# Designing a binder around a tryptophan on an NlpC/P60 protein

A tryptophan on a β-strand is the most distinctive residue of this site, which also takes in nearby helices and loops. The target is an NlpC/P60 domain-containing protein from Herbaspirillum, and its partner is a 74-residue minibinder.

Target: MSRLRELNRYVGRRYDPASFDCADLAVLLQRDLFGKKIVMPTHRARRLAPAAAIERYRAELGRPIERHEIQDGDVVLICSDFIHIGTLFHVNGAWCVLHNSRSLGGVWLHRLSDLPALNLFIEGYYRWN

Starting binder: MKSPVVKAYIKRLEDGKVALVLQRADGSESTFEFPNYDPDDPLFKKAMYLSSIMFEDDNGNVYEVKKGELTKIK

The two are predicted to dock like this:
Amino acid sequence: MSRLRELNRYVGRRYDPASFDCADLAVLLQRDLFGKKIVMPTHRARRLAPAAAIERYRAELGRPIERHEIQDGDVVLICSDFIHIGTLFHVNGAWCVLHNSRSLGGVWLHRLSDLPALNLFIEGYYRWN
Amino acid sequence: MKSPVVKAYIKRLEDGKVALVLQRADGSESTFEFPNYDPDDPLFKKAMYLSSIMFEDDNGNVYEVKKGELTKIK
């Protein structure tokens, strides 16, 4: 199965703020595709205080990296209405993000170059510990 | 060489699964399953219009549907 066909198995899963948000997808992908167990703050902690939640999110993402250092499975932090993360994949010559978007209602695979048209703006990149 | 693709659309299959369908000029079709995609959900309709879907057929060809326009990209 090609990487694109593998990633498309996740596309369309519905966002649920109580049970399946952006962090839940990130955890799921690391387990399913990379055999890696990561721990994220609880759903409640992520919604309690936006500024504190943002700082706590950054502390949990791993080490910051530069755009030129990204690899499959790395994290992109996206500024939008809410703090938002996605998982990076190189697909057919382009860097893409597989992410569970509240504003778009679910899981999508987007080229990074398409994000500005969706009002999604990259803040930084991270590598899981 | 297969007939050129002229249309792409999402449909619900008889088993309840959702698929992307490529319709070719000769009337033949290629089907790609998206088991979690719901074509009747307004949020997914909106996301489809504002962004794109990339997919790969059984022969390794890669396509993109963006704003209803189909492009072969590989």
């Amino acid at each position: 199965m090609s990487r694109l066909r593998e990633l498309n198995r996740y596309v369309g899963r519905r966002y649920d703020p109580a049970s399946f948000d952006c962090a839940d997808l990130a955890v799921l992908l690391q387990r399913d595709l990379f055999g890696k167990k990561i721990v994220m703050p609880t759903h409640r902690a992520r919604r309690l205080a936006p500024a504190a939640a943002i700082e706590r999110y950054r502390a949990e993402l791993g080490r910051p990296i530069e755009r030129h250092e990204i690899q499959d499975g790395d994290v992109v932090l996206i500024c939008s209405d809410f703090i938002h993360i996605g998982t990076l994949f190189h697909v057919n010559g382009a860097w893409c993000v597989l992410h569970n978007s509240r504003s778009l209602g679910g899981v999508w695979l987007h080229r990074l170059s398409d994000l500005p048209a969706l009002n999604l703006f990259i803040e930084g990149y991270y590598r899981w510990n | 060489m297969k007939s050129p693709v002229v249309k792409a659309y999402i449909k619900r299959l008889e088993d309840g699964k959702v698929a992307l369908v490529l319709q070719r000029a000769d009337g033949s079709e290629s089907t790609f399953e998206f088991p979690n995609y719901d074509p009747d959900d307004p949020l997914f309709k909106k996301a489809m219009y504002l962004s794109s879907i990339m997919f790969e057929d059984d022969n390794g060809n890669v396509y993109e549907v963006k704003k209803g326009e189909l492009t072969k990209i590989k």

All structures here are modeled, so every effect on binding is a prediction, not a measurement. Each round mutates the best design so far and is compared with it.

## Strand 4 and the binder's helix

Round 1 tries F55Q on binder strand 4, where Phe55 only grazes target Leu4 and Asn8. The variant is predicted to associate less readily and is dropped. It cannot be placed reliably on the target; perhaps a nonpolar residue here supports the binder's own fold.

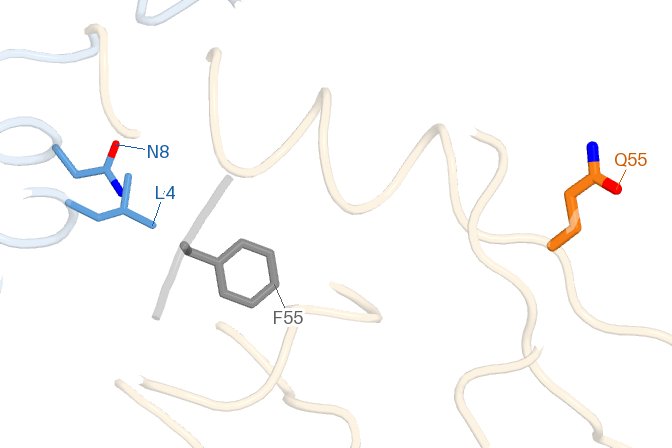
F55Q laid onto the earlier pose near target Leu4 and Asn8, with the old side chain gray, the new one orange and target residues blue. Throughout, dashed lines are the polar contacts of just the one model drawn; the description keeps to bonds found in a majority of the models.

Round 2 tries M54R next door. Met54 rests against target Leu4 and Leu109, and its backbone hydrogen-bonds to Asn8. Following M54R, the binder is predicted to bind far more weakly, so methionine stays. No dependable pose emerges, plausibly because a nonpolar patch accommodates a charge poorly.

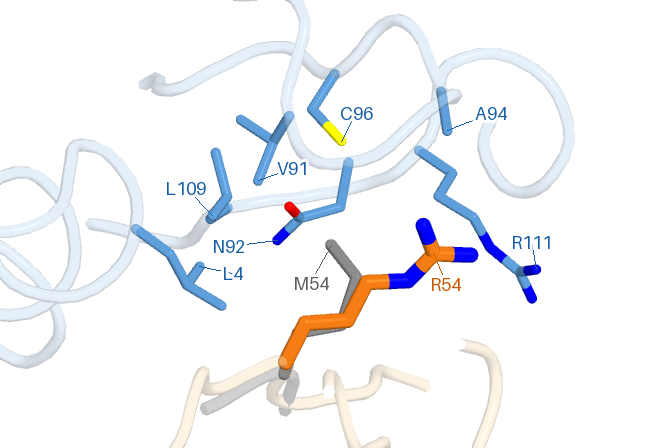
M54R near target Leu4, Val91, Leu109 and Arg111.

Round 3 brings L43I/A47V to the binder's helix, where Leu43 touches target Gly105 and Ala47 touches target Trp108. Predicted affinity rises, and both mutations are kept. Both new side chains meet target Leu104, and Val47 retains Trp108. Binder Leu50 also reaches target Leu118, while Ser51 and Ser52 engage target Asp114. The helix probably fits more snugly, though neither mutation can be credited alone.

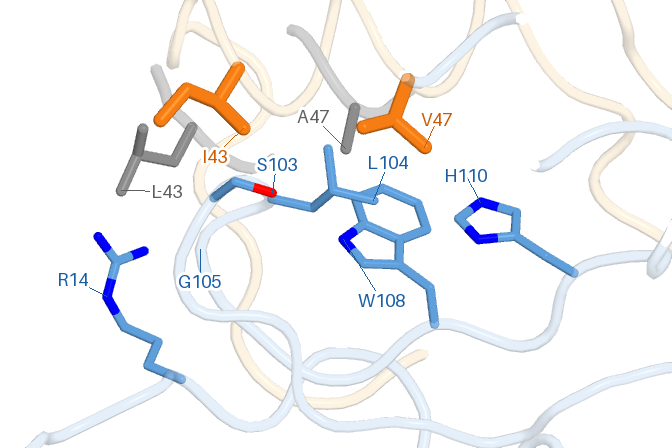
L43I/A47V near target Leu104, Gly105 and Trp108.

Round 4 tries M54I. Met54 now lies against target Leu4 and Arg111, still bonded to Asn8. Introducing M54I is expected to lower binding, so it is discarded. The contacts are unchanged and offer no explanation; branching next to the backbone may fit awkwardly here.

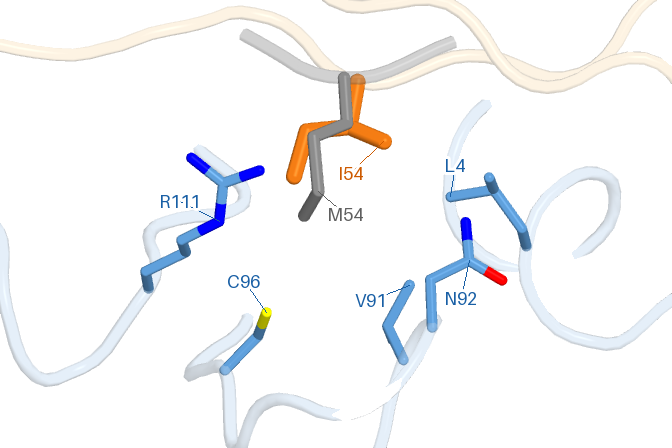
M54I near target Leu4, Val91 and Arg111.

## Around target Trp108 and Leu4

Round 5 makes Y37W in a binder loop. Tyr37 touches target Gly12 and Trp108, hydrogen-bonding to Trp108 and the Val107 backbone. The variant is predicted to associate more readily and becomes the best design so far. Trp37 hydrogen-bonds to the Gly12 backbone and spreads across target Gly12, Arg14, Gly105 and Trp108. Its broader ring likely outweighs packing lost at binder Phe34 and Met54.

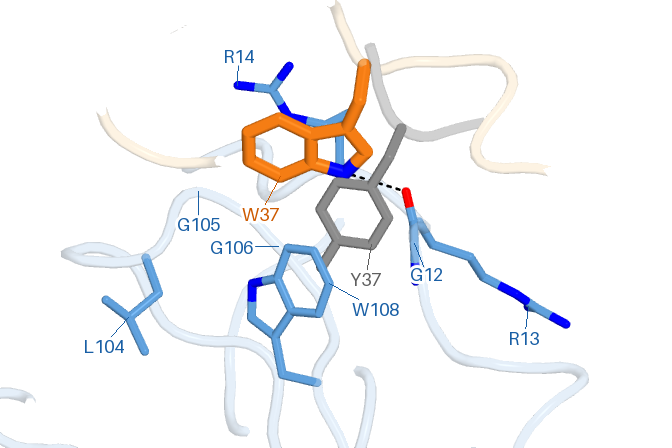
Y37W near target Gly12, Arg14, Gly105 and Trp108.

Round 6 tries M54L, with Met54 touching target Leu4 and bonded to Asn8. Following this mutation, modeled binding is about as strong as before, and methionine stays. Leucine keeps the same contacts. The position seems to prefer a nonpolar side chain without a branch at its first carbon.

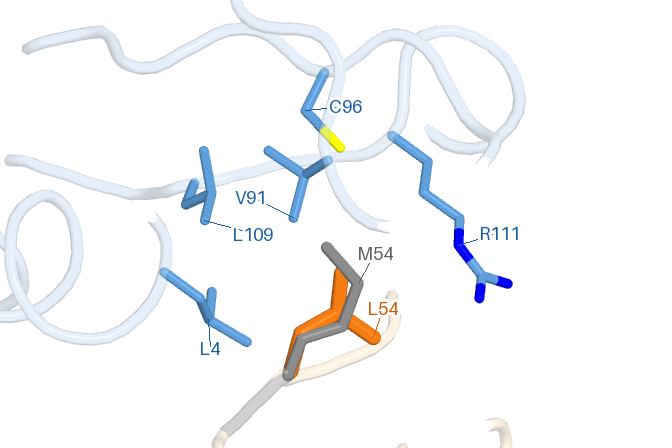
M54L near target Leu4, Val91 and Leu109.

Round 7 puts V47Q in the helix, where Val47 sits against target Leu104 and Trp108. Predicted affinity falls sharply, so valine remains. Glutamine reaches the same partners, while binder Phe34 loses Trp108 and Asn36 loses target Arg14. Burying a polar amide against nonpolar groups is the likely cost.

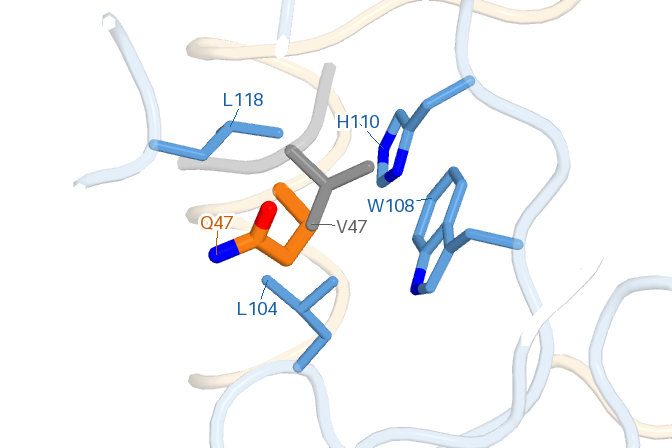
V47Q near target Leu104, Trp108, His110 and Leu118.

Round 8 tries F34L in the loop, where Phe34 leans on target Trp108. Introducing leucine is predicted to lower binding, and it is dropped. Leu34 finds no lasting target contact, and binder Asn36 shifts from target Arg14 to Gly12 and Arg13. Leucine may lack the ring's reach.

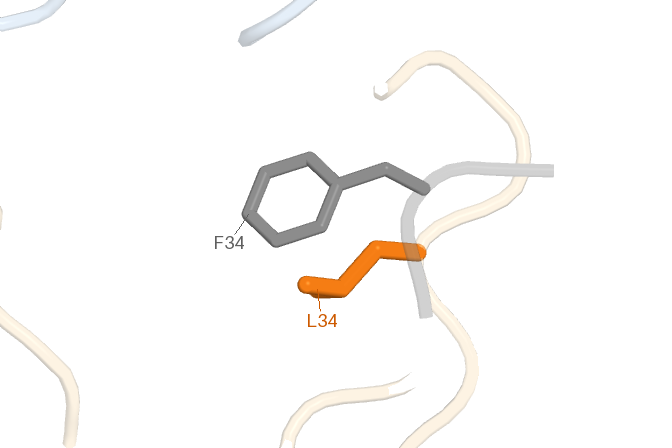
F34L, with the old binder laid onto the new pose and no target residue close enough to draw.

Round 9 combines F34Y/D57Y. Phe34 touches target Trp108, and the backbone of Asp57, on strand 4, hydrogen-bonds to target Arg5. The variant is computed to associate less readily, so neither mutation is kept. Tyr34 retains Trp108, but Tyr57 only brushes Arg5, and binder Asp58 loses its salt bridge to that arginine. This loosening may be responsible, though the mutations' effects cannot be separated.

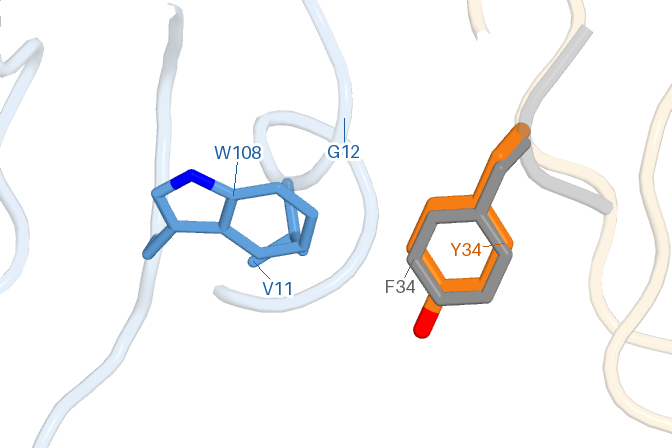
F34Y near target Val11, Gly12 and Trp108.

## Along the target's N-terminal helix and loop

Round 10 tries F55I, where Phe55 skims target Leu4 and Asn8. Following F55I, the binder is predicted to bind more strongly, and isoleucine is carried forward. Ile55 touches just as lightly and binder Asp58 loses its salt bridge, so contacts do not explain the gain. Unlike glutamine, isoleucine is nonpolar and strongly favors strands, which may steady the binder.

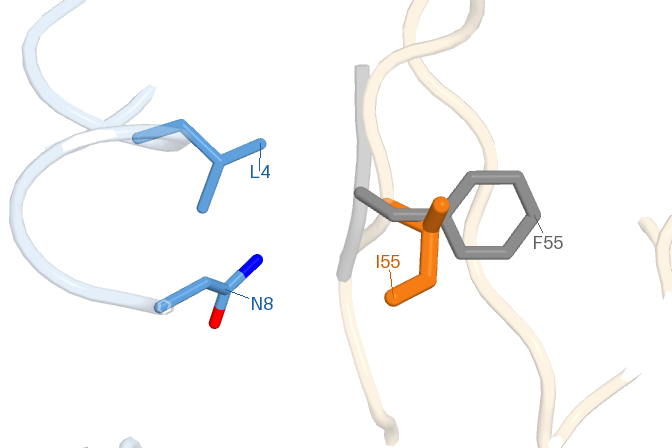
F55I near target Leu4 and Asn8.

Round 11 makes D58W in the loop after strand 4, where Asp58 now scarcely reaches target Arg5. Predicted affinity falls steeply, and aspartate stays. The complex cannot be modeled with confidence. A bulky ring might disturb a turn that suits aspartate.

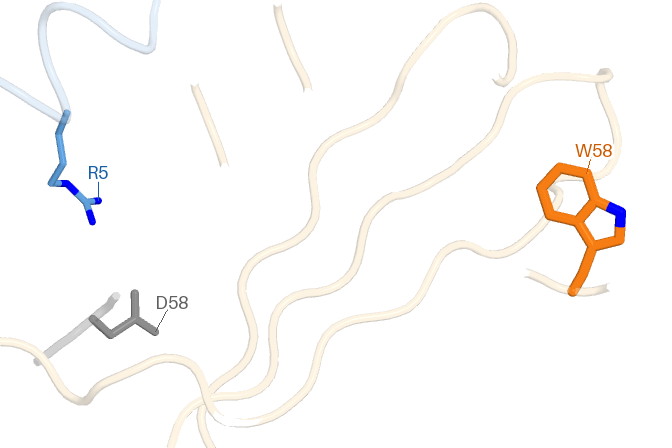
D58W laid onto the earlier pose near target Arg5.

Round 12 tries N36G. This loop asparagine lies against target Arg14 and hydrogen-bonds to it through the backbone. Introducing glycine is expected to raise binding, and it is kept. Gly36 preserves that bond and adds a backbone-to-backbone bond with target Gly12. Binder Phe34 moves from target Trp108 to Val11, which Trp37 also reaches, while binder Phe32 lets go. Glycine's flexibility probably lets the loop settle closer.

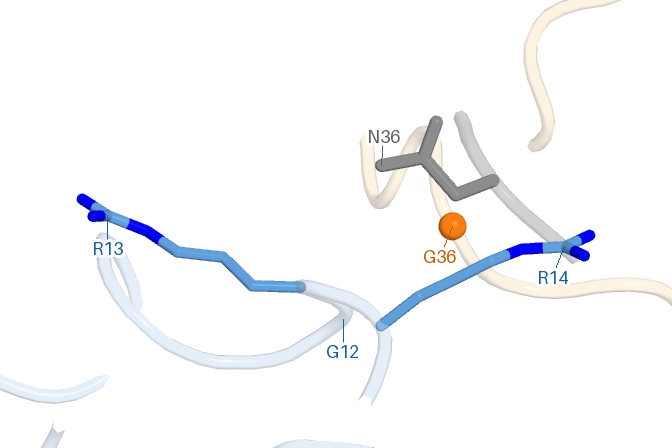
N36G near target Gly12, Arg13 and Arg14.

## Charged positions on the binder's sheet

Round 13 tries K74M on strand 6, where Lys74 just brushes target Asn92. The variant is predicted to associate less readily and is dropped. Met74 settles against Asn92, but the binder's loop shifts back and Gly36 loses its bond to target Gly12. That loss may outweigh the added packing.

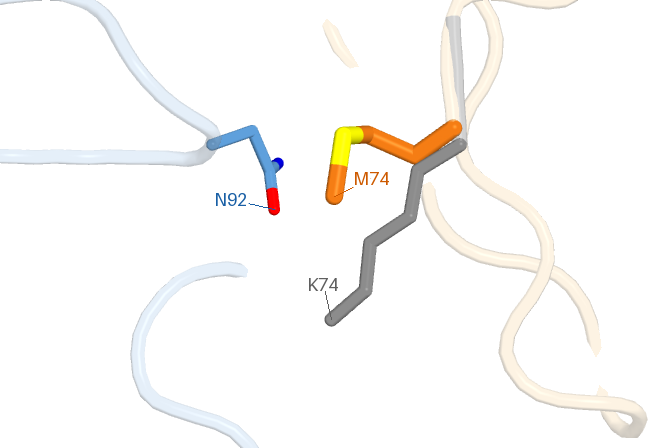
K74M near target Asn92.

Round 14 makes E56D on strand 4. Glu56 hydrogen-bonds to target Ser2 and lies along Arg5, forming a salt bridge. Following E56D, modeled binding is weaker, so glutamate stays. Asp56 keeps these interactions, although binder Trp37 loses target Val11. The local contacts leave the result unexplained; the shorter side chain may make them with poorer geometry.

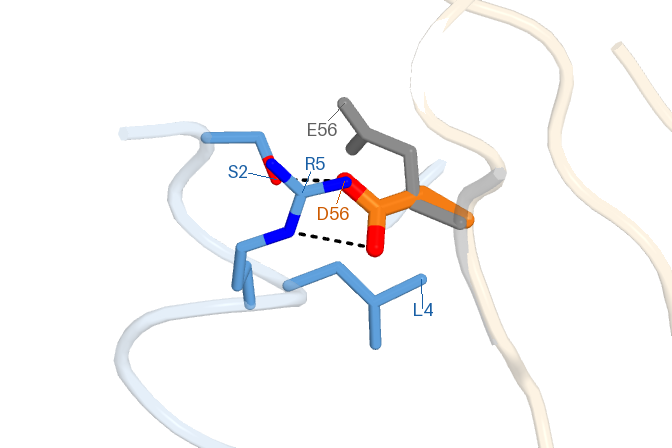
E56D near target Ser2, Leu4 and Arg5.

Round 15 combines F34I/E64H. Phe34 touches target Val11, and Glu64, on strand 5, forms a salt bridge with target Arg111. Predicted affinity falls greatly, and both mutations are discarded. Ile34 hardly reaches Val11 or Gly12, His64 merely rests against Arg111, and binder Gly36 loses its Gly12 bond. Removing the ring, the charge or both could be responsible.

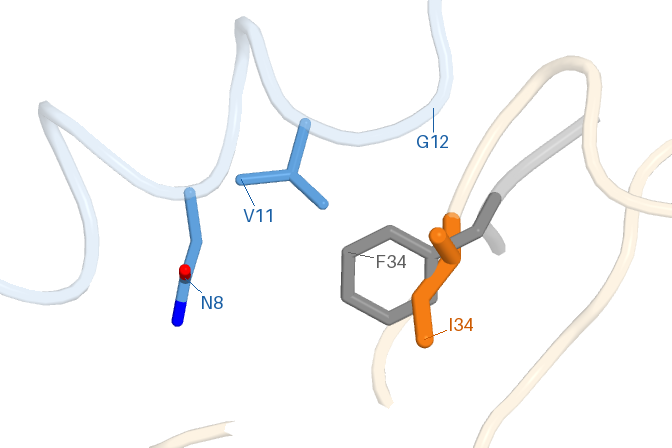
F34I near target Asn8, Val11 and Gly12.

Round 16 tries K66E on strand 5, where Lys66 lightly touches target Asp114. Introducing glutamate is predicted to lower binding severely, so lysine remains. Glu66 holds no stable contact, and the bond from binder Gly36 to target Gly12 disappears. Repulsion from Asp114 is a plausible cause, since charges act beyond touching distance.

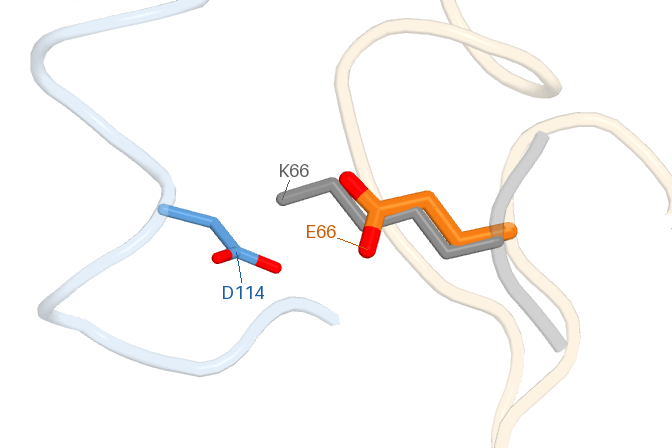
K66E near target Asp114.

## The whole interface

The best design overall carries N36G/Y37W/L43I/A47V/F55I. It is predicted to bind far better than the starting binder, and its interface is modeled with confidence.

Final binder: MKSPVVKAYIKRLEDGKVALVLQRADGSESTFEFPGWDPDDPIFKKVMYLSSIMIEDDNGNVYEVKKGELTKIK

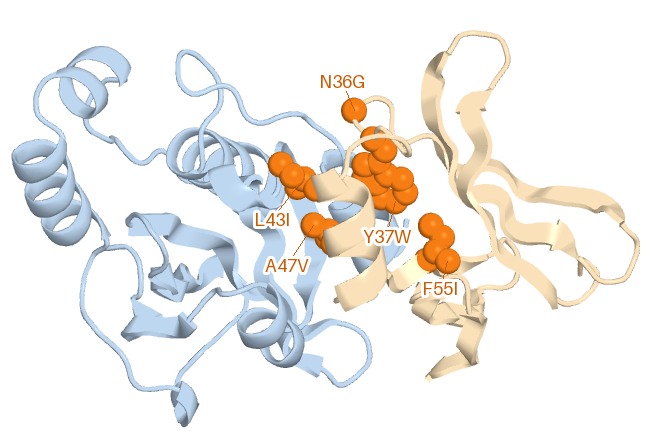
The final complex, with the target pale blue, the binder pale orange and side chains that differ from the start as orange spheres.

The predictions favor nonpolar cover for target Trp108 and Leu104, with tryptophan at binder position 37 and the pairing of Ile43 and Val47. In the binder's loop, they favor phenylalanine at 34 and glycine at 36, whose backbone bonds to target Gly12 and Arg14.

On the binder's sheet, they favor methionine or leucine at 54 against target Leu4, isoleucine at 55, and glutamate at 56 for target Ser2 and Arg5. They also support keeping Asp58 and Lys66 and, less certainly, Asp57 and the Glu64 salt bridge to target Arg111.

The largest predicted penalties argue against arginine at 54, glutamine at 47, tryptophan at 58, a negative charge at 66 and the F34I/E64H pair.